Designing an antibody Fv against a Chryseobacterium-group DNA alkylation repair protein

Target: MLAKAFDHHCSITGYEQSLPKIKTWLNDSNANVKRAVIEGFRICMGRPYFKEHPKVAIHLISAHRSEDSEYLRKSVGNALRDIGKKHPAEVSEELAT

Starting heavy and light chains, each numbered sequentially: VH: EVQLVESGGGLVKPGGSLKLSCTASGFTYTNDPMSWVRQTPEKRLEWVAFIFEPFDPIYYPDTVKGRFTISRDNAENTLYLQMSSLKSEDTAIYYCARQDEHEREYWGLGTTLTVSS VL: DIQMTQSPSSLSASLGGRVTITCKASQDIYDNLAWYQHKPGKGPRLLIHYADILEPGIPSRFSGSGSGRDYSFSISNLEPEDVATYYCLQDSSLPSFGAGTKLELK

Here is the predicted structure of the unmutated complex.
């Protein structure tokens, strides 16, 4: 549910134009907001902007790989694993840092 | 402590309208994801409405879209479900559900709607 | 829409025993699967979220597993309070519930 809500918001606002809000939401104190963005990237990676700029999404997601929430850490891991199916070099490069 | 209490259920004729309320207490964050979920007489659970203010979307399944409206009043800590054009298949126990900022999930005990001639 | 096929529809087991319930999604749901317990006169109770994360306060005899489209839920050391109906829920997109499994004790 949260993933679809995030993608819908970005589709109305514009995916590139949503980046400042995406960065704000990834720092929200409410874990549901962060998780909505991280899970929502699963859908957004199919959209033209993120297909063309996969490193933008990979970097934003990877910054949360050490979250205190087990739920968020698993969401990050699943997101990177799923993105790595189509962008293996980019994900491998990010994880090497 | 944390509590969700639904109210406003009752007996309504087909084509009628009814407004359900869900009053929350013990929550510290106002932008939590909130839902209405119903249990039919056949014991099926069905999602009927969702609201999550940060992304500004409101969602309904096709079965209720255009007939049901979810809304919230933050000053009253209350979630609403306005129902119109009610059908016999809307007969159910209606629950509100909410996730707090730590992703813990809370449910009310439900309120019963019966739509019958 | 994502269809959830939950099996079995009902089951009966002995105290101290073990049961397993399955849910199959019509497409990948990326571990966005929860398991609920529901008793008459009460609200649904979340037991497990994200396929295998146990909710705080839920006994460890409840467990979940699976990935992709195929998920399982088990109760070991069955107790009388486990008599209930159990539901899976996917929320990877628009939410949908399984049809439920009614558990009875012999």
């Amino acid at each position: 549910m949260l993933a679809k809500a995030f993608d819908h918001h970005c589709s109305i606002t514009g995916y590139e134009q949503s980046l400042p809000k995406i960065k704000t939401w990834l720092n929200d104190s409410n874990a549901n907001v962060k998780r909505a963005v991280i899970e929502g990237f699963r859908i957004c990676m199919g959209r033209p902007y993120f297909k063309e700029h996969p490193k933008v999404a990979i970097h934003l997601i990877s910054a949360h790989r050490s979250e205190d929430s087990e739920y968020l850490r698993k969401s990050v891991g699943n997101a990177l694993r799923d993105i790595g199916k189509k962008h293996p070099a980019e994900v491998s490069e990010e994880l090497a840092t | 402590e944390v509590q969700l209490v639904e109210s406003g259920g009752g007996l309504v004729k087909p084509g009628g309208s009814l407004k359900l309320s869900c009053t929350a207490s013990g929550f510290t964050y106002t932008n939590d994801p909130m839902s209405w979920v119903r249990q039919t007489p056949e014991k099926r659970l069905e999602w009927v409405a969702f609201i999550f203010e940060p992304f500004d979307p409101i969602y309904y399944p096709d079965t209720v879209k255009g007939r049901f409206t979810i809304s919230r009043d933050n000053a009253e800590n209350t979630l609403y479900l306005q129902m119109s054009s009610l059908k016999s298949e809307d007969t159910a126990i209606y629950y509100c559900a909410r996730q707090d900022e730590h992703e813990r999930e809370y449910w009310g005990l439900g309120t019963t709607l019966t739509v019958s001639s | 829409d994502i269809q959830m096929t939950q099996s079995p529809s009902s089951l009966s087991a002995s105290l101290g025993g073990r049961v397993t319930i399955t849910c199959k999604a019509s497409q990948d749901i990326y571990d966005n699967l929860a398991w609920y317990q529901h008793k008459p006169g009460k609200g649904p109770r979340l037991l497990i979220h994200y396929a295998d994360i146990l909710e705080p306060g839920i006994p460890s005899r409840f467990s979940g597993s699976g990935s992709g489209r195929d998920y399982s839920f088990s109760i070991s050391n069955l107790e009388p309070e486990d008599v209930a109906t159990y539901y899976c829920l996917q929320d990877s997109s628009l939410p949908s519930f399984g049809a439920g499994t009614k558990l009875e004790l012999k």

Every structure and effect on binding here is a computer prediction, not a measurement.

1. Heavy F55 sits among target A5, F6, W25 and A36, and light Y50 hydrogen-bonds to target E39 and N78. What happens with heavy F55W and E101S plus light Y50N and P95Y? Result: a large predicted loss. No reliable complex emerges, so contacts cannot explain it, and the starting design remains the template.

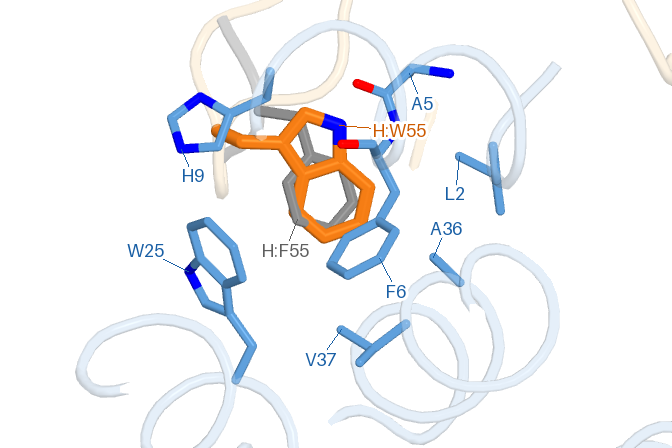
Heavy F55W near target F6, W25 and A36, with the old side chain gray, the new orange and the target blue. These views use one predicted model apiece and draw its polar contacts as dashes; the text counts only contacts that most of the models share.

2. Heavy E101, in CDR-H3, touches target N30 and bonds backbone to backbone with A31. Does reversing its charge with E101K matter? Result: the predicted effect is positive, and this becomes the template. Both contacts persist, so charge may matter more than fit, perhaps through the target's nearby D28.

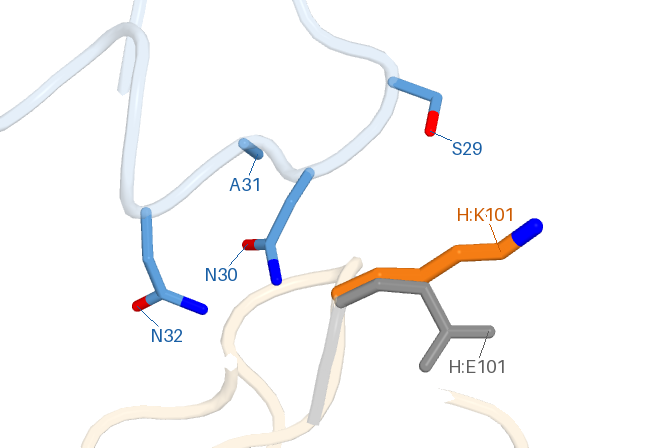
Heavy E101K beside target N30 and A31.

3. Heavy E103 and light D52 form salt bridges with target R35 and K74, respectively. What follows from heavy F50Y and E103Q plus light Y50E and D52E? Result: the predicted effect is strongly negative. The binder cannot be placed with confidence, leaving the cause unresolved.

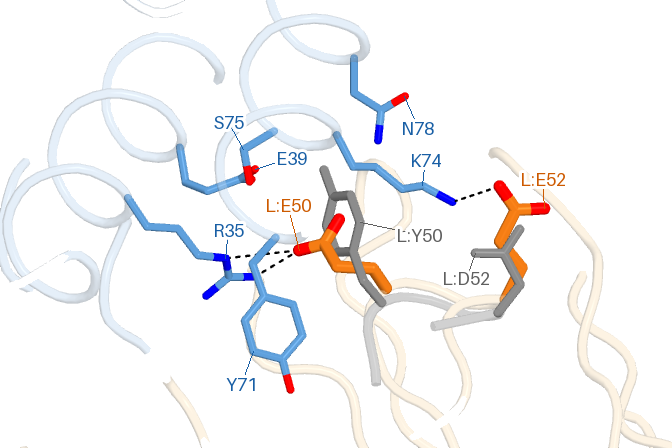
Light Y50E and D52E near target E39, K74 and N78.

4. Heavy P54, in CDR-H2, rests against target V33. How does P54V fare alone? Result: a predicted loss. Valine finds no stable partner, and heavy F52 loses target L2 and N32, suggesting that removing proline's constraint shifts the loop in this template.

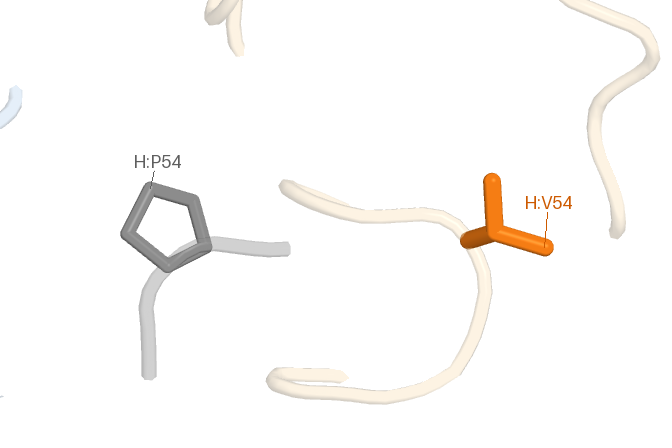
Heavy P54V, with the old binder overlaid on the new pose.

5. Light Y30 touches target R42 and D82, while light L94 touches target M1 and K4. What about heavy K101E with light Y30N, E55Q and L94G? Result: the predicted effect is negative. Light N30 keeps only target R42, and glycine holds nothing steadily. Reduced packing and undoing step 2 may both contribute.

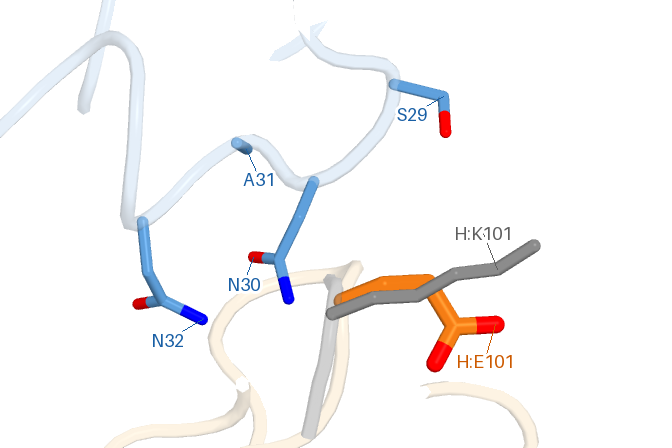
Heavy K101E beside target N30 and A31.

6. Heavy K101 still meets target N30 and A31. How does the bulkier K101W do? Result: a predicted loss. Tryptophan touches N30 but gives up the backbone bond to A31, perhaps because its ring displaces the loop.

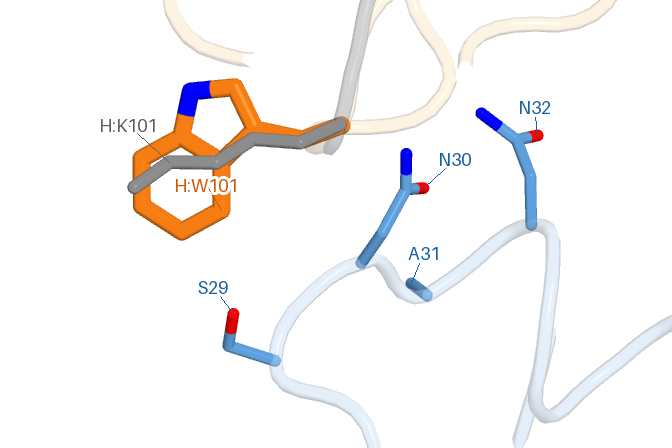
Heavy K101W beside target N30 and A31.

7. Heavy P54 and P57 touch target V33 and A5, respectively, and light L94 and P95 meet target M1. What comes of heavy P54V and P57A with light L94D and P95E? Result: a predicted gain, and all four swaps enter the template. Light D94 forms a salt bridge with target K4, while heavy V54 reaches target W25 and V33. Given step 4, valine may need the second proline removed, or the other swaps may outweigh its cost.

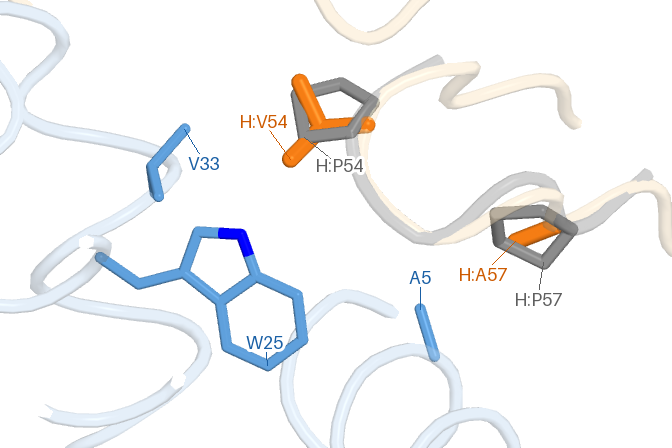
Heavy P54V and P57A near target A5, W25 and V33.

8. Heavy F55 now lies against target A5, F6, H9, W25, V33 and A36. What does adding a hydroxyl with F55Y do? Result: the predicted effect is about neutral, so the template stays. Tyrosine bonds to the target's V33 backbone but leaves H9, possibly an even trade.

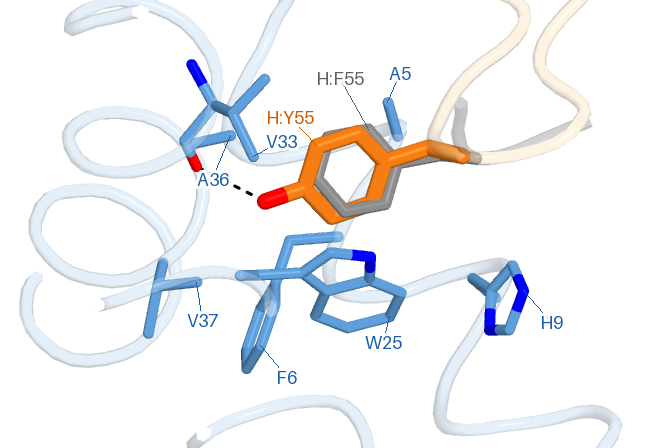
Heavy F55Y among target F6, H9, W25 and V33.

9. Heavy F55 fills that largely nonpolar pocket, while light D31 and D52 engage target N78 and K74, respectively. How do heavy F55P and D56A fare with light D31Q and D52L? Result: a large predicted loss. Proline reaches only target A5 and W25, and the K74 salt bridge disappears, although glutamine preserves the N78 bond. The emptier pocket and missing charge pair are likely causes.

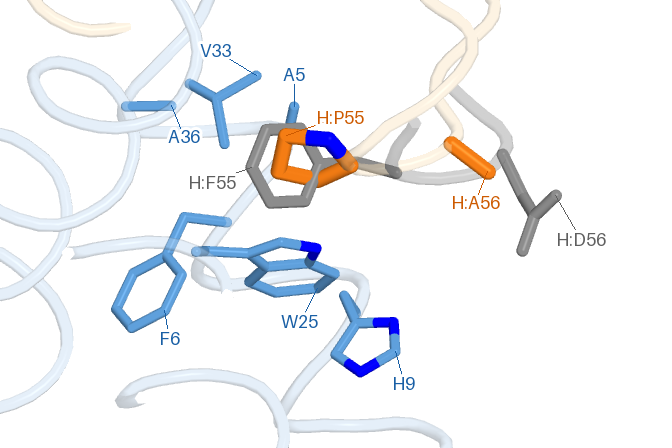
Heavy F55P and D56A near target A5, H9 and W25.

10. Heavy Q99 only grazes target N32 and R35, and heavy Y29 and light E55 have no lasting target contact. What if heavy Y29S, F55Y and Q99S join light E55Q? Result: the predicted effect is positive, making this the template. Heavy S99 bonds to target N32 through both backbone and side chain, heavy Y55 to the target's V33 backbone, and heavy N31 to target D28 and N30. Since F55Y alone was neutral, the new polar network plausibly helps, though no swap is isolated here.

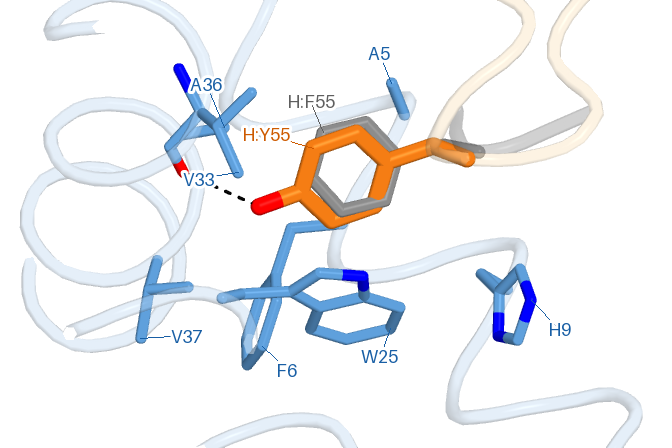
Heavy F55Y among target A5, W25, V33 and A36.

11. Light Y50, in CDR-L2, now hydrogen-bonds to target E39, R42 and N78. Where do heavy F50L, V54I and K101D plus light Y50H lead? Result: to a large predicted loss. Histidine bonds to target K74 and S75 instead, probably being too short for tyrosine's partners. Returning an acid to heavy 101 may add to the cost.

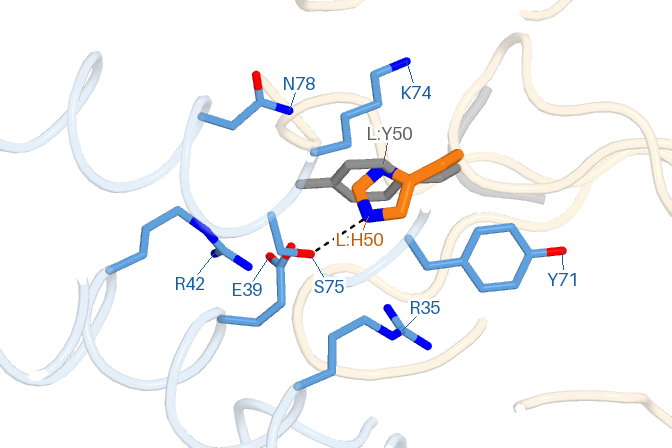
Light Y50H near target E39, K74, S75 and N78.

12. Light Y30 touches target R42 and I43, light I53 touches target E70, Y71 and K74, and heavy D100's backbone bonds to target N32. What about heavy D100E with light Y30F, Y50R and I53Y? Result: the predicted effect is strongly negative. Light R50 pairs with target E39, but tyrosine's bonds to R42 and N78 vanish, as does heavy 100's bond. One salt bridge apparently cannot repay these losses.

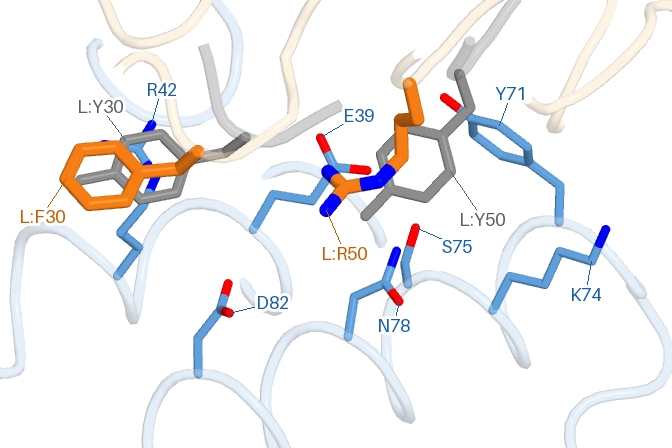
Light Y50R and Y30F near target E39, R42 and Y71.

13. Heavy Y55 occupies the pocket, heavy E103 pairs with target R35, and light D94 with target K4. How do heavy Y55I, D100Q and E103Y do alongside light D94M? Result: a large predicted loss. Both salt bridges go, and isoleucine touches only target A5 and W25. Methionine's packing against target M1 and K4 seems insufficient compensation.

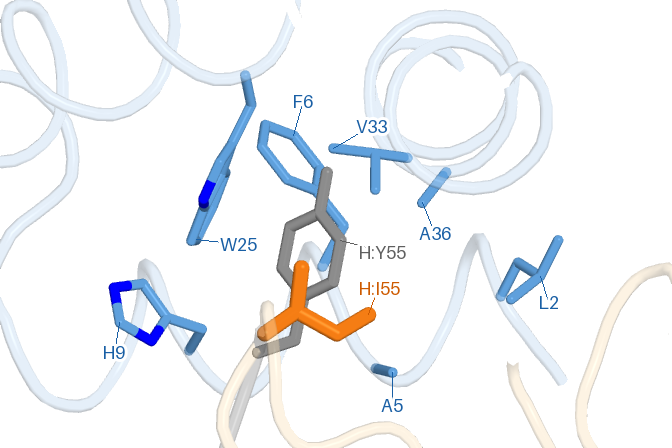
Heavy Y55I near target A5, F6 and W25.

14. Heavy Y55 combines ring packing with a bond to the target's V33 backbone. What does Y55W do alone? Result: the predicted effect is negative. Tryptophan additionally reaches target H9 and V37 but drops that bond, and heavy N31 loses target D28. Phenylalanine also lacks the V33 bond yet matched tyrosine, so excess bulk is the likelier cause.

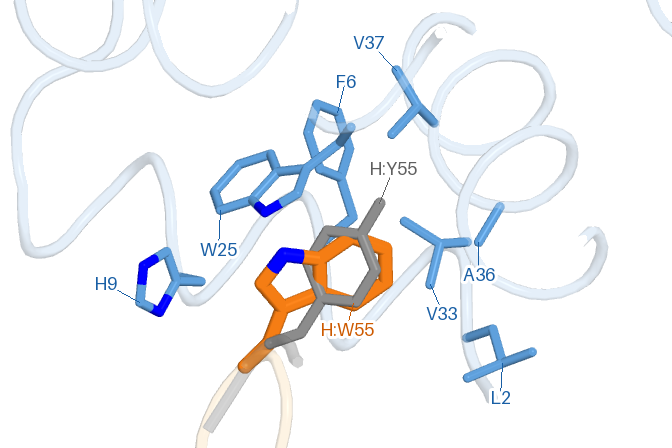
Heavy Y55W among target H9, W25, V33 and V37.

15. Heavy D56 bonds to target H9, while light S92 only brushes the target. What follows from heavy Y55D, D56H and Y59F with light S92D? Result: a large predicted loss. Heavy D55 contacts only target H9, which heavy H56 releases. Light D92 pairs with target R42 but approaches the like-charged E39. The vacated pocket and this repulsion probably both hurt.

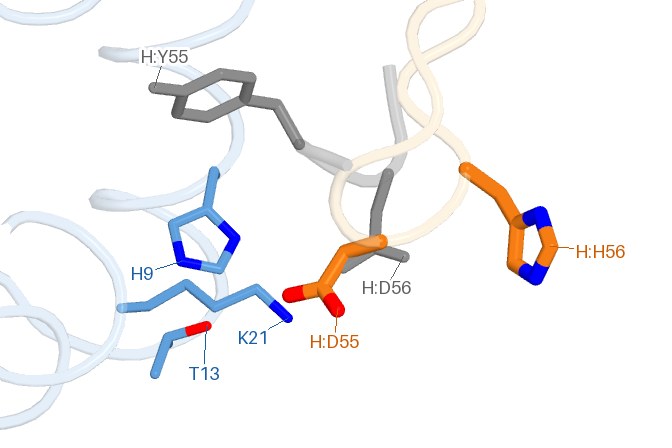
Heavy Y55D and D56H near target H9, T13 and K21, with the old binder overlaid on the new pose.

16. Heavy V54 and Y55 both contact target V33, and light D94 pairs with target K4. What if heavy V54P, Y55F and K101E restore starting residues alongside light D94G? Result: the predicted effect is strongly negative. Contact with V33 fades and the K4 salt bridge is gone, likely compounding the charge reversal at heavy 101.

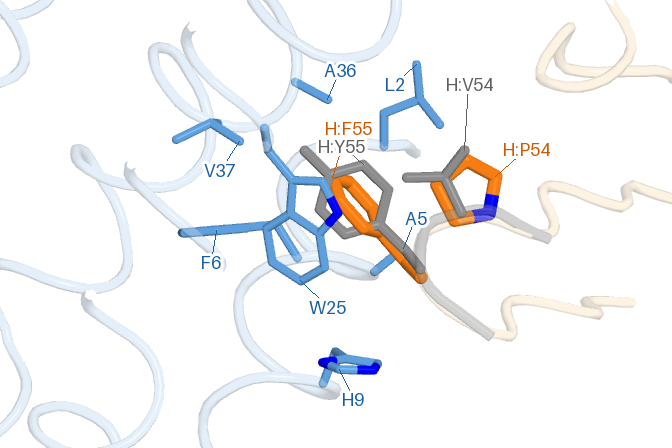
Heavy Y55F and V54P near target F6, H9 and W25.

The best design is the template from step 10, a large predicted gain over the start. It carries heavy Y29S, P54V, F55Y, P57A, Q99S and E101K, with light E55Q, L94D and P95E.

Final sequences: VH: EVQLVESGGGLVKPGGSLKLSCTASGFTSTNDPMSWVRQTPEKRLEWVAFIFEVYDAIYYPDTVKGRFTISRDNAENTLYLQMSSLKSEDTAIYYCARSDKHEREYWGLGTTLTVSS VL: DIQMTQSPSSLSASLGGRVTITCKASQDIYDNLAWYQHKPGKGPRLLIHYADILQPGIPSRFSGSGSGRDYSFSISNLEPEDVATYYCLQDSSDESFGAGTKLELK

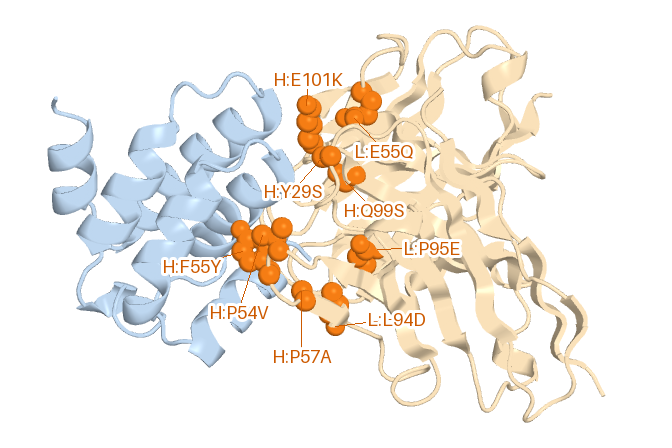
The final complex, with the target pale blue, the binder pale orange and side chains changed from the start as orange spheres.

The predictions favor two aromatic anchors: tyrosine or phenylalanine at heavy 55, in the pocket around target F6 and W25, and tyrosine at light 50, bonding to target E39, R42 and N78. Every replacement of light Y50 accompanies a large predicted loss, though none was tried alone.

Around these anchors, they favor lysine at heavy 101 and acids at heavy 103, light 52 and light 94, facing target R35, K74 and K4, respectively. Small polar residues at heavy 31 and 99 suit target D28 through N32, while heavy V54 is favored only in company with other swaps. Of these, only the lysine's benefit is isolated. The predictions argue against tryptophan at heavy 55 or 101, nonaromatic residues at heavy 55, acids at heavy 101 and glycine at light 94.